# Notebook: fitting a nanobody to the helical face of SdhE

The target is the FAD assembly factor SdhE from a Rhodospirillaceae bacterium, a small protein that helps attach the FAD cofactor to succinate dehydrogenase. The site poses a mixed chemical problem. Small, greasy alanines on its helices offer shallow packing, but acidic side chains surround them, and polar loops lie at the edges. A binder must cover the alanines closely without burying unmatched charge.

Every structure and outcome here was computed, not measured, so real binding could turn out differently.

Target sequence: MSIDQAMDKRRRRLLFRCWHRGTKEVDILLGGFADAHVETMDDSELDKLEQLLEQNDIDLYNWITAKFPWPANIENEITAALSAFCAKGKHR

Starting nanobody: EVQLVESGGGQVETGGSLRLSCQASGSVSRLLVYAWFRQRPGKEREFVATIAVSGGLTTYGSSVKGRFTISRDNAKSTVYLQMNSLKPEDTAVYYCYAHLRGSISWGQGTQVTVSS

This is the structural model for those sequences.
């Protein structure tokens, strides 16, 4: 199962991008999520993650931490899972 | 809008098992993910597990990975949490969570008590 030590170039690039945004809080949130999932995501899920990484760090932080709602054109099952993974259980 | 109703909580001895259920009603076609959270006595509410409504994505908190299994039945708009090998530190109010396009909903919570 996890005996495949080589991840393909796409997945390795995504992991690097998630951990190296340049904003410590965003790096931790995205990197932790990517560590848990990127190896097993299907192509559609990887597409959605790649699209999400095109957003700037301030917007990502504000959406992930629920300071603002996710925009409708961005919101999908990946952003929803990320929000849940990072949430502290606040009622909103 | 979605309403969430949890069930299956209760008291169990250490090493025992419980299965939580949460049924969603209302605008269920907009659901993206289900999740479970818990609030242990004196602690902040913490993440337990998520499952995407479509696809195979599941995520577990480190303290429950390997012991808890999240699953769903989309035809019933229901998410489950199978909790095995329960420990006293799993004692908490467990909350169902749904992320819909445009909103988030929380259940009222169900108490799980694990006695030594």
């Amino acid at each position: 199962m996890s005996i495949d030590q080589a991840m393909d170039k796409r997945r390795r690039r995504l992991l690097f991008r998630c951990w190296h945004r340049g904003t410590k809080e965003v790096d931790i949130l995205l990197g932790g999520f990517a560590d848990a999932h990127v190896e097993t995501m299907d192509d559609s899920e990887l597409d959605k993650l790649e699209q999400l990484l095109e957003q700037n760090d301030i917007d990502l932080y504000n959406w992930i931490t629920a300071k603002f709602p996710w925009p409708a054109n961005i919101e999908n099952e990946i952003t929803a899972a990320l929000s849940a993974f990072c949430a502290k259980g606040k009622h909103r | 809008e979605v309403q969430l109703v949890e069930s299956g909580g209760g008291q169990v001895e250490t090493g025992g098992s419980l299965r939580l259920s949460c049924q969603a009603s209302g605008s269920v076609s907009r659901l993206l993910v289900y999740a479970w959270f818990r609030q242990r006595p004196g602690k902040e509410r913490e993440f337990v597990a998520t499952i995407a409504v479509s696809g195979g994505l599941t995520t577990y908190g480190s303290s429950v990975k390997g012991r808890f299994t999240i699953s769903r039945d989309n035809a019933k708009s229901t998410v489950y949490l199978q909790m095995n090998s329960l420990k006293p530190e799993d004692t908490a109010v467990y909350y169902c969570y749904a992320h819909l396009r445009g909103s988030i909903s929380w259940g009222q919570g169900t108490q799980v008590t694990v006695s030594s």

Residues are numbered sequentially along each chain, not by an antibody scheme. In the starting model, the nanobody's first loop (Leu32, Val33) and third loop (Tyr97 to Gly102) lay over target residues Glu75 to Ala84. Its second loop (Thr50 to Thr59) reached towards target His37, and framework residues Arg45 and Trp106 met the target's tail at Gly89 and His91. This design was the first baseline.

## Round 1: Arg101His

Arg101, in the binder's third loop, packed on target Glu75 and hydrogen-bonded to the backbone of Ala72 and Glu75. The edit put a shorter histidine there.

The variant ranked level with the baseline, which stayed in place. His101 still packed on Glu75 but made neither hydrogen bond, and binder Arg45 lost some of its hold on the target's tail. Those bonds may have added little in the model's estimate.

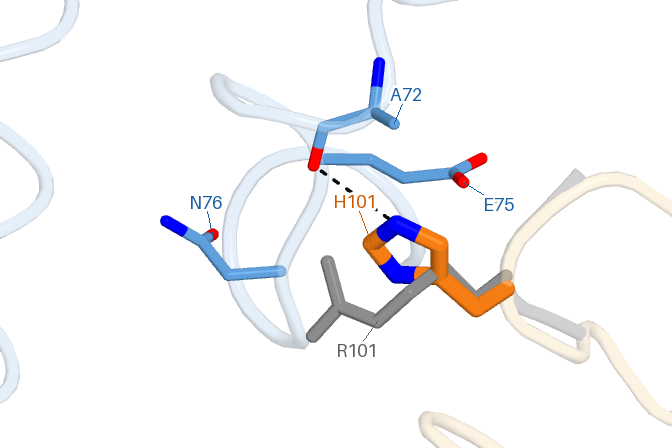
Arg101His, with the old side chain in gray, the new one in orange and target residues Ala72, Glu75 and Asn76 in blue. Here and below, any dashes link polar atoms that lie close in one sampled model; the text counts only contacts that most of the models share.

## Round 2: Ser54Ala

Ser54, in the second loop, only grazed target Glu77. Alanine removed its hydroxyl.

The score was essentially unchanged, and the edit was not kept. Ala54 made the same glancing contact, so the hydroxyl was probably doing little at this margin.

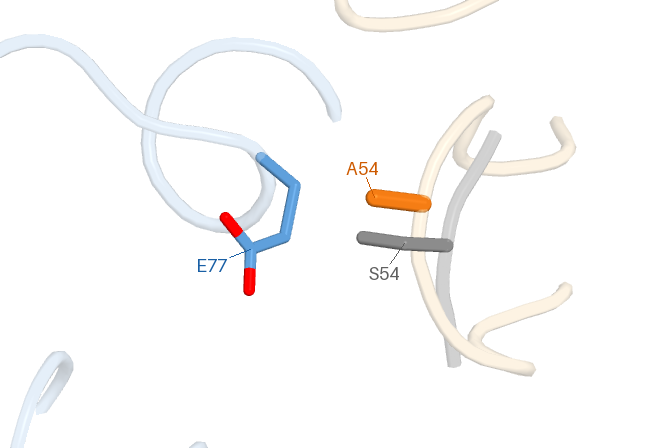
Ser54Ala beside target Glu77.

## Round 3: Val33Tyr

Val33, in the first loop, sat against target Glu77, Ala80 and Ala81. Tyrosine brought a much larger, aromatic side chain to the same place.

By the model, this variant was far less likely to bind, and the baseline stood. No reliable placement emerged, so there were no new contacts to read. The likeliest problem is size: a bulky ring where a small side chain had nestled against alanines.

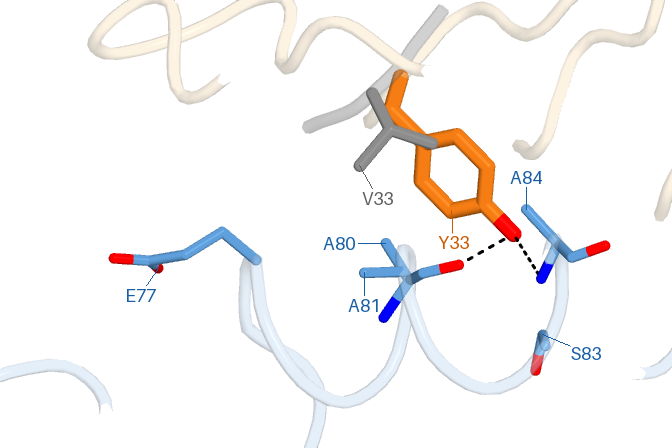
Val33Tyr with target residues Glu77, Ala80, Ala81, Ser83 and Ala84.

## Round 4: Leu57Tyr

Leu57, in the second loop, packed on target His37. The edit exchanged its flexible aliphatic chain for a tyrosine ring.

The variant ranked lower than the baseline and was set aside. The model gave no trustworthy pose. A stiff ring may adapt less readily to this surface than leucine does.

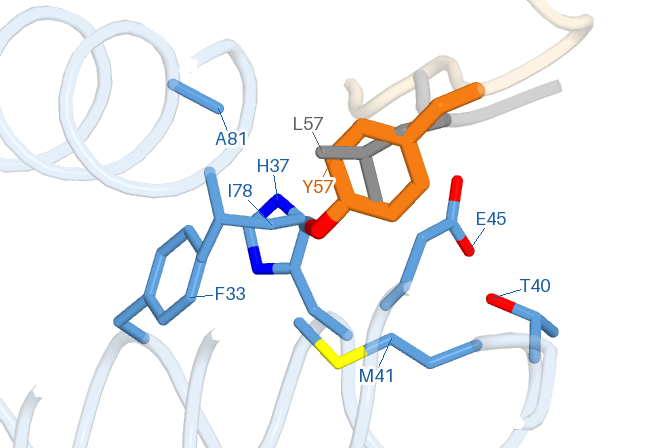
Leu57Tyr with target residues Phe33, His37, Thr40, Met41, Glu45, Ile78 and Ala81.

## Round 5: Gly102Leu

Gly102, in the third loop, has no side chain; its backbone hydrogen-bonded to target Glu75. Leucine added a branched, greasy group.

The result was expected to be a far weaker binder, so Gly102 remained. Again the predicted placement was too uncertain to interpret. The added bulk may have kept the loop from its close approach to Glu75.

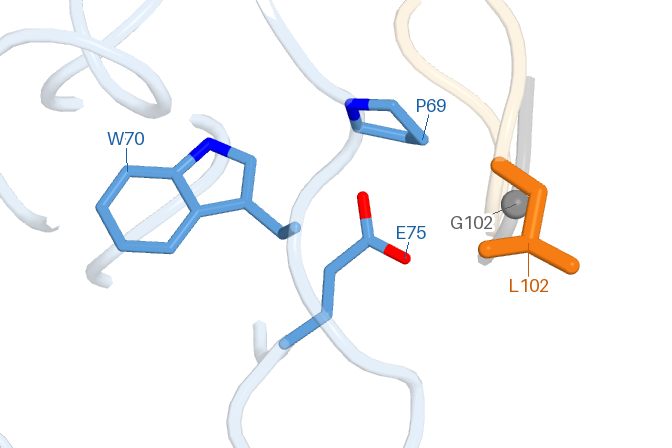
Gly102Leu with target residues Pro69, Trp70 and Glu75.

## Round 6: His99Asp

His99, also in the third loop, packed on target Ala80 and hydrogen-bonded to Glu75. Aspartate replaced it with a shorter, negatively charged side chain.

The variant scored below the baseline, which did not change. The model could not place it dependably. Repulsion between the new acid and nearby Glu75 is a plausible cause.

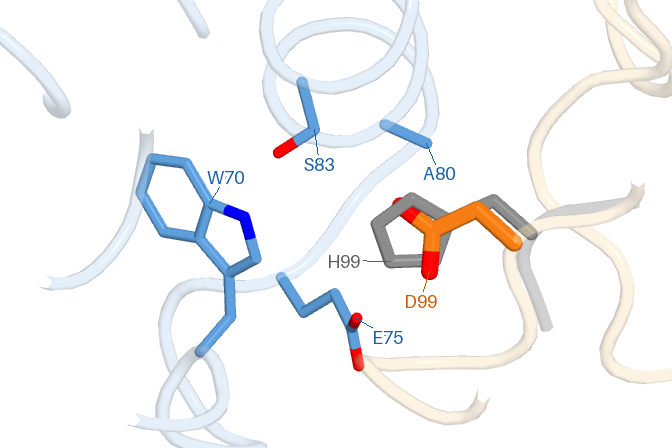
His99Asp, the variant laid onto the earlier design's pose, with target residues Trp70, Glu75, Ala80 and Ser83.

## Round 7: Thr50Ser

Thr50, at the start of the second loop, packed on target Ala84. Serine kept the hydroxyl but removed a methyl group.

This variant ranked far higher and became the new baseline, carrying Ser50 forward. Curiously, Ser50 touched Ala84 more lightly, and Arg45 lost its hydrogen bond to the backbone of Gly89. The listed contacts do not explain the gain.

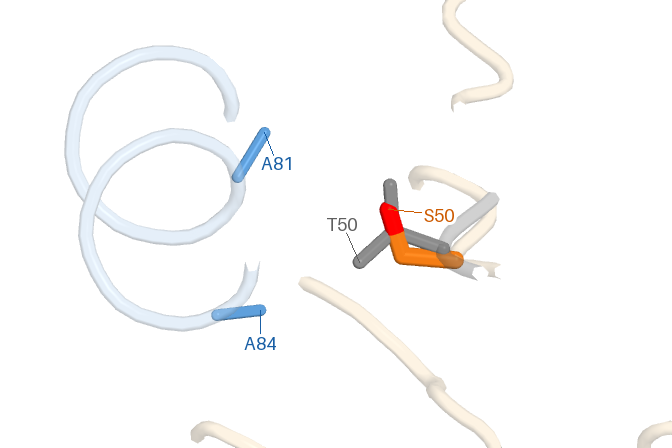
Thr50Ser with target residues Ala81 and Ala84.

## Round 8: Ser54Tyr

Position 54 came up again, now on the Ser50 background. Ser54 still just brushed target Glu77, and tyrosine offered a far larger side chain.

The two designs scored about equally, and the baseline kept its serine. Tyr54 also made only slight contact with Glu77, while Arg45 regained its bond to the backbone of Gly89. The ring probably found little surface to cover.

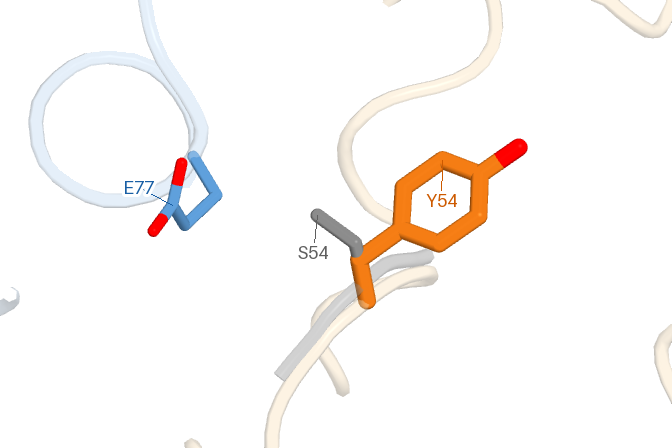
Ser54Tyr beside target Glu77.

## Round 9: His99Ile

His99 still paired a hydrogen bond to target Glu75 with packing on Ala80. Isoleucine offered a purely greasy side chain.

The model judged it less likely to bind, and His99 was retained. Ile99 packed on both Ala80 and Ala84, and binder Phe37 gained contact with Gly89. The extra greasy contact may not have made up for the lost hydrogen bond.

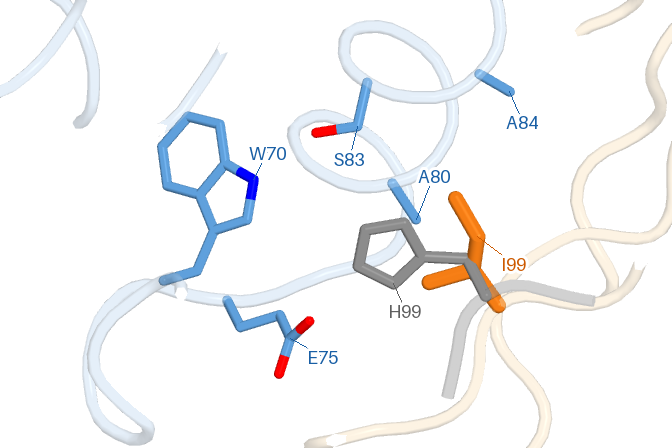
His99Ile with target residues Trp70, Glu75, Ala80, Ser83 and Ala84.

## Round 10: Thr59Gly

Thr59, at the end of the second loop, packed on target His37 and Phe85 and hydrogen-bonded to His37. Glycine removed the side chain entirely.

The edit ranked higher and was carried forward alongside Ser50. Gly59 only skimmed Ala36 and His37, but its neighbours gained: Ser50 hydrogen-bonded to His37, Leu57 packed on Met41, and the backbone of Thr58 bonded to Thr40. Less bulk may have let the loop settle closer.

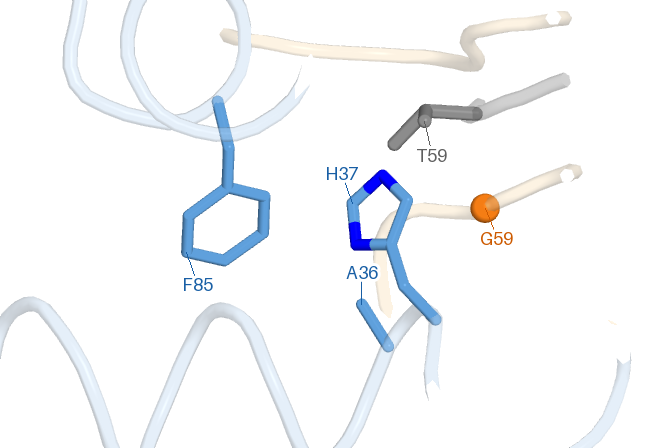
Thr59Gly with target residues Ala36, His37 and Phe85.

## Round 11: Ala52Leu

Ala52, in the second loop, packed on target Glu77. Leucine extended the greasy side chain.

It ranked on a par with the baseline, which kept Ala52. Leu52 still packed on Glu77. Leu57 gained Glu45 and Phe47 gained Ala84, but Phe37 lost Ala84 and Thr58 lost its hydrogen bonds to Thr40. These gains and losses may have roughly cancelled.

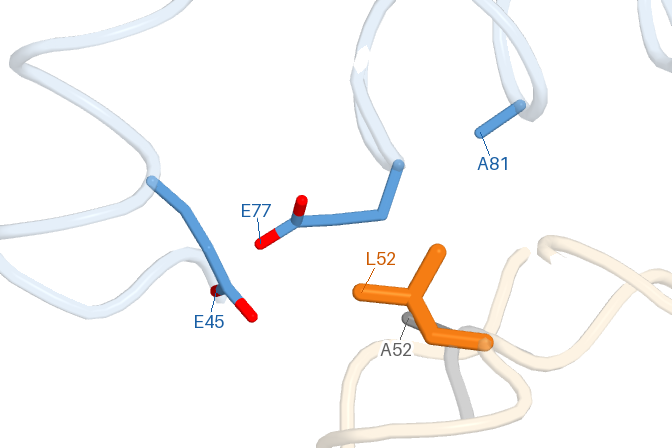
Ala52Leu with target residues Glu45, Glu77 and Ala81.

## Round 12: Gly59Leu

The glycine now at position 59 lay lightly over target Ala36 and His37. Leucine put a large side chain back.

The variant was expected to bind far more weakly, and Gly59 stayed. Leu59 packed on Phe33 and His37, but Ser50 lost its bond to His37, and Leu57 lost its packing on His37 and Met41. Bulk here probably displaced better-placed neighbours.

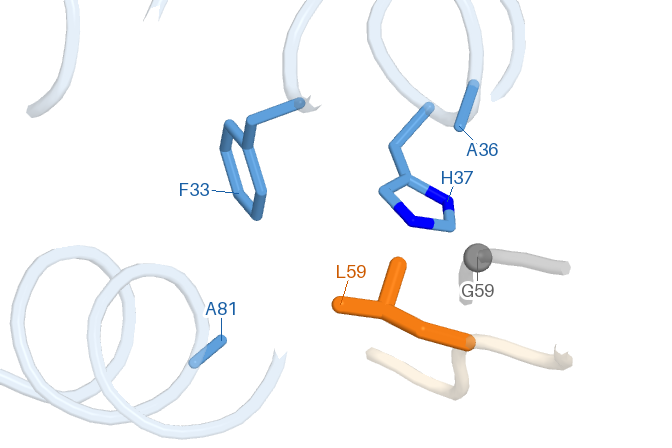
Gly59Leu with target residues Phe33, Ala36, His37 and Ala81.

## Round 13: Leu57Arg

Leu57 now packed on target His37 and Met41. Arginine brought a long, flexible, positively charged side chain.

There was no real change in rank, and leucine was kept. Arg57 formed a salt bridge with Glu45 and hydrogen bonds to His37 and Thr40. In exchange, Ser50 lost its bond to His37 and Thr58 lost its bonds to Thr40, which may account for the balance.

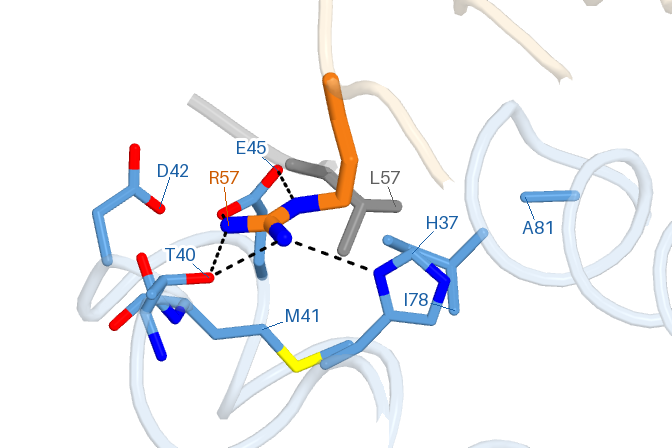
Leu57Arg with target residues His37, Thr40, Met41, Asp42, Glu45, Ile78 and Ala81.

## Round 14: Leu32His

Leu32, in the first loop, packed on target Glu75, Asn76 and Ala80. Histidine made the position more polar.

The variant fell far below the baseline, so Leu32 stayed. His32 packed on Asn76, Glu77 and Ala80, while Arg101 lost its bond to the backbone of Glu75. A polar ring may suit the contact with Ala80 less well than leucine, though the change in contacts looks small for so large a drop.

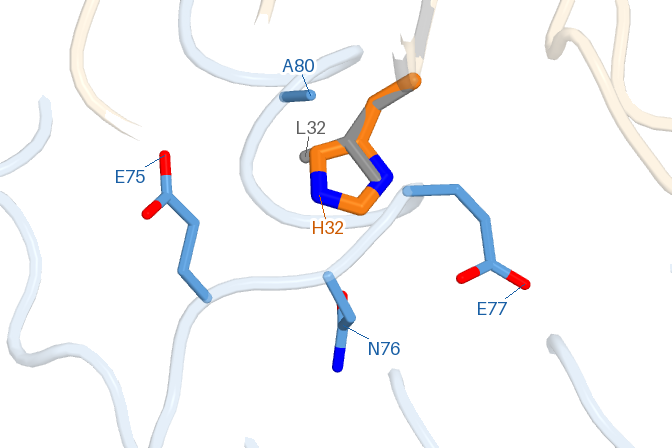
Leu32His with target residues Glu75, Asn76, Glu77 and Ala80.

## Round 15: His99Trp

In the current baseline, His99 packed on target Ala80, with no hydrogen bond to Glu75 in the model. Tryptophan supplied a much larger aromatic side chain.

It ranked lower, and histidine remained. Trp99 packed on Trp70, Ala80 and Ser83 and hydrogen-bonded to Glu75, with Arg101 forming a salt bridge to the same acid. Yet Leu32 lost Asn76 and Ala52 lost Glu77, so the larger ring may have disturbed the surrounding fit.

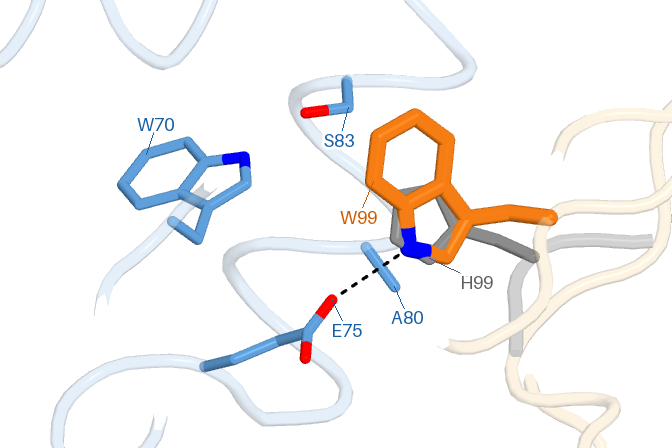
His99Trp with target residues Trp70, Glu75, Ala80 and Ser83.

## Round 16: Gly56Ser

Gly56, near the tip of the second loop, came close to target Thr40, Asp42 and Glu45 without firm contact. Serine added a small hydroxyl-bearing side chain.

The variant was predicted to be a stronger binder and became the baseline, now with Ser50, Gly59 and Ser56. The Ser56 side chain hydrogen-bonded to Glu45 and to the backbone of Thr40 and Asp42, and its own backbone also bonded to Glu45. Losing glycine's flexibility may have helped steady the loop.

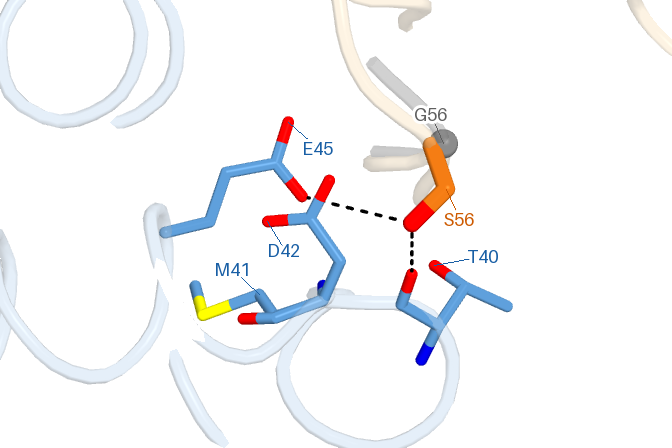
Gly56Ser with target residues Thr40, Met41, Asp42 and Glu45.

## Round 17: Ala52Asp

Ala52 continued to pack on target Glu77. Aspartate introduced a negative charge.

The model put this variant far below the baseline, and Ala52 was retained. No dependable pose came with it. Two acids close together would be expected to repel, a likely reason for the fall.

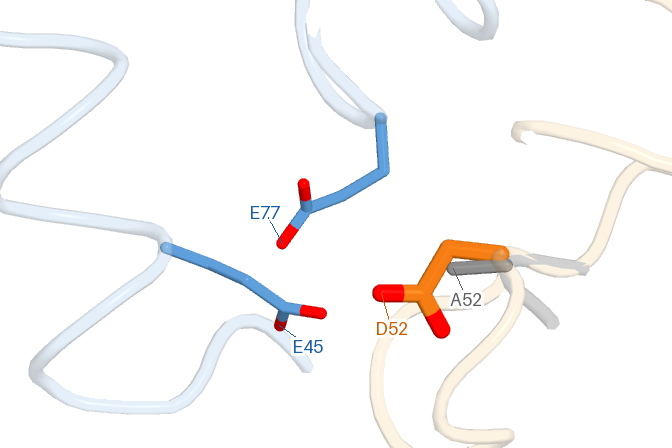
Ala52Asp, the variant laid onto the earlier design's pose, with target residues Glu45 and Glu77.

## Round 18: Ser56Ala

Ser56 bonded to target Glu45 and to the backbone of Thr40 and Asp42. Alanine took away the hydroxyl while keeping a small side chain.

The scores were nearly the same, and serine stayed. Ala56 packed on Asp42 and kept the backbone bond to Glu45. The hydroxyl's bonds therefore seem to matter less than their number suggests.

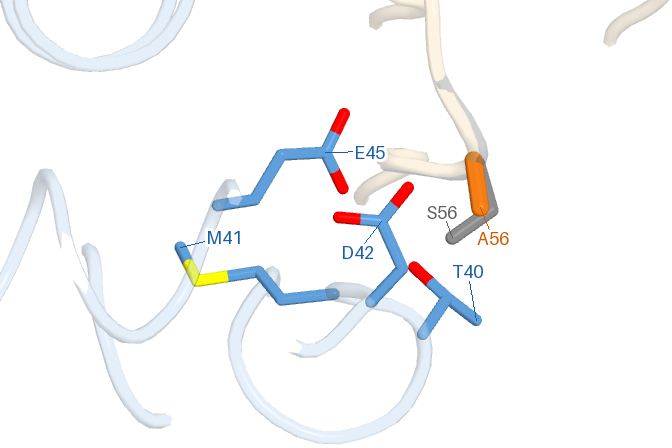
Ser56Ala with target residues Thr40, Met41, Asp42 and Glu45.

## Round 19: Thr58Ser

Thr58, in the second loop, hydrogen-bonded to target Thr40 through both its backbone and its side chain. Serine kept a hydroxyl but lost a methyl group.

The variant matched the baseline in rank, and threonine was kept. Ser58 held the backbone bond but not the side-chain one, and Trp106 lost its packing on His91. The surviving backbone bond may be the more useful part.

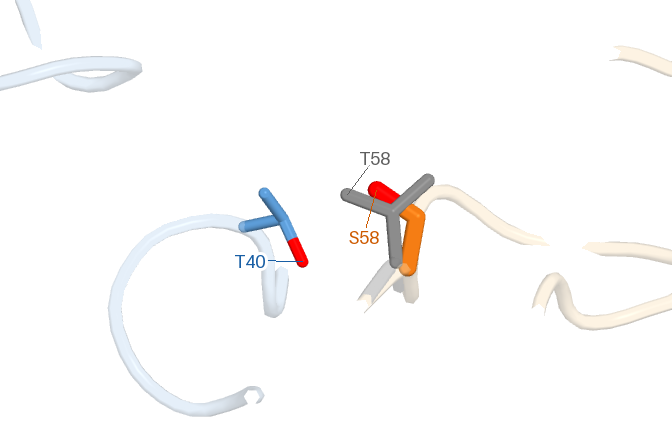
Thr58Ser beside target Thr40.

## The design after the last round

The best design overall was the baseline set in round 16, which combines Thr50Ser, Thr59Gly and Gly56Ser. It ranked far above the starting nanobody, and the model was confident of its interface.

Final nanobody: EVQLVESGGGQVETGGSLRLSCQASGSVSRLLVYAWFRQRPGKEREFVASIAVSGSLTGYGSSVKGRFTISRDNAKSTVYLQMNSLKPEDTAVYYCYAHLRGSISWGQGTQVTVSS

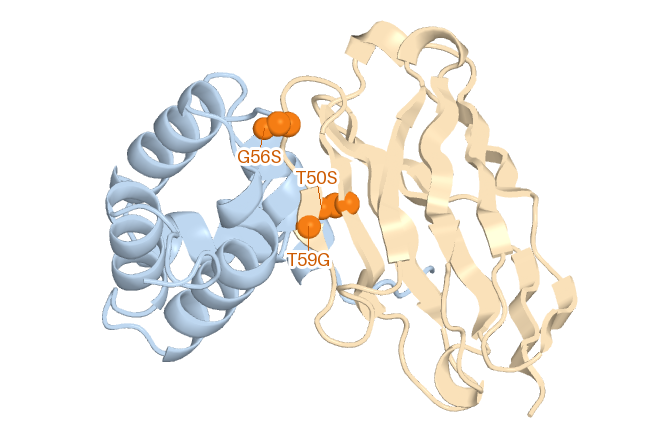
The whole final complex, with the target in pale blue, the binder in pale orange and the side chains that differ from the start as orange spheres.

## What this target wants from a binder

The predictions favor compact, greasy side chains over the alanine patch. Leu32 and Val33 cover Ala80 and its neighbours; a polar histidine at 32 and a bulky tyrosine at 33 both ranked far lower. At 52, alanine and leucine did equally well beside Glu77, but aspartate did not, so added acid is best avoided there.

In the third loop, His99 outranked acidic, greasy and large aromatic replacements. Gly102 is best left without a side chain near Glu75, judging by the one replacement tried. Arg101 tolerated histidine.

The second loop favors small residues at 50 and 59: serine at 50, for reasons the contacts leave open, and glycine at 59, where leucine was far worse. Position 56 favors a small side chain over glycine, with serine and alanine about equal. Position 57 accepts flexible leucine or arginine, but tyrosine ranked lower there. Position 58 can be threonine or serine, both of which keep the backbone bond to Thr40. Position 54 has little influence.

The broader lesson is that more contacts did not reliably mean a better rank. What the predictions favor is a close-fitting loop, free of excess bulk, with no new negative charge facing Glu75 or Glu77.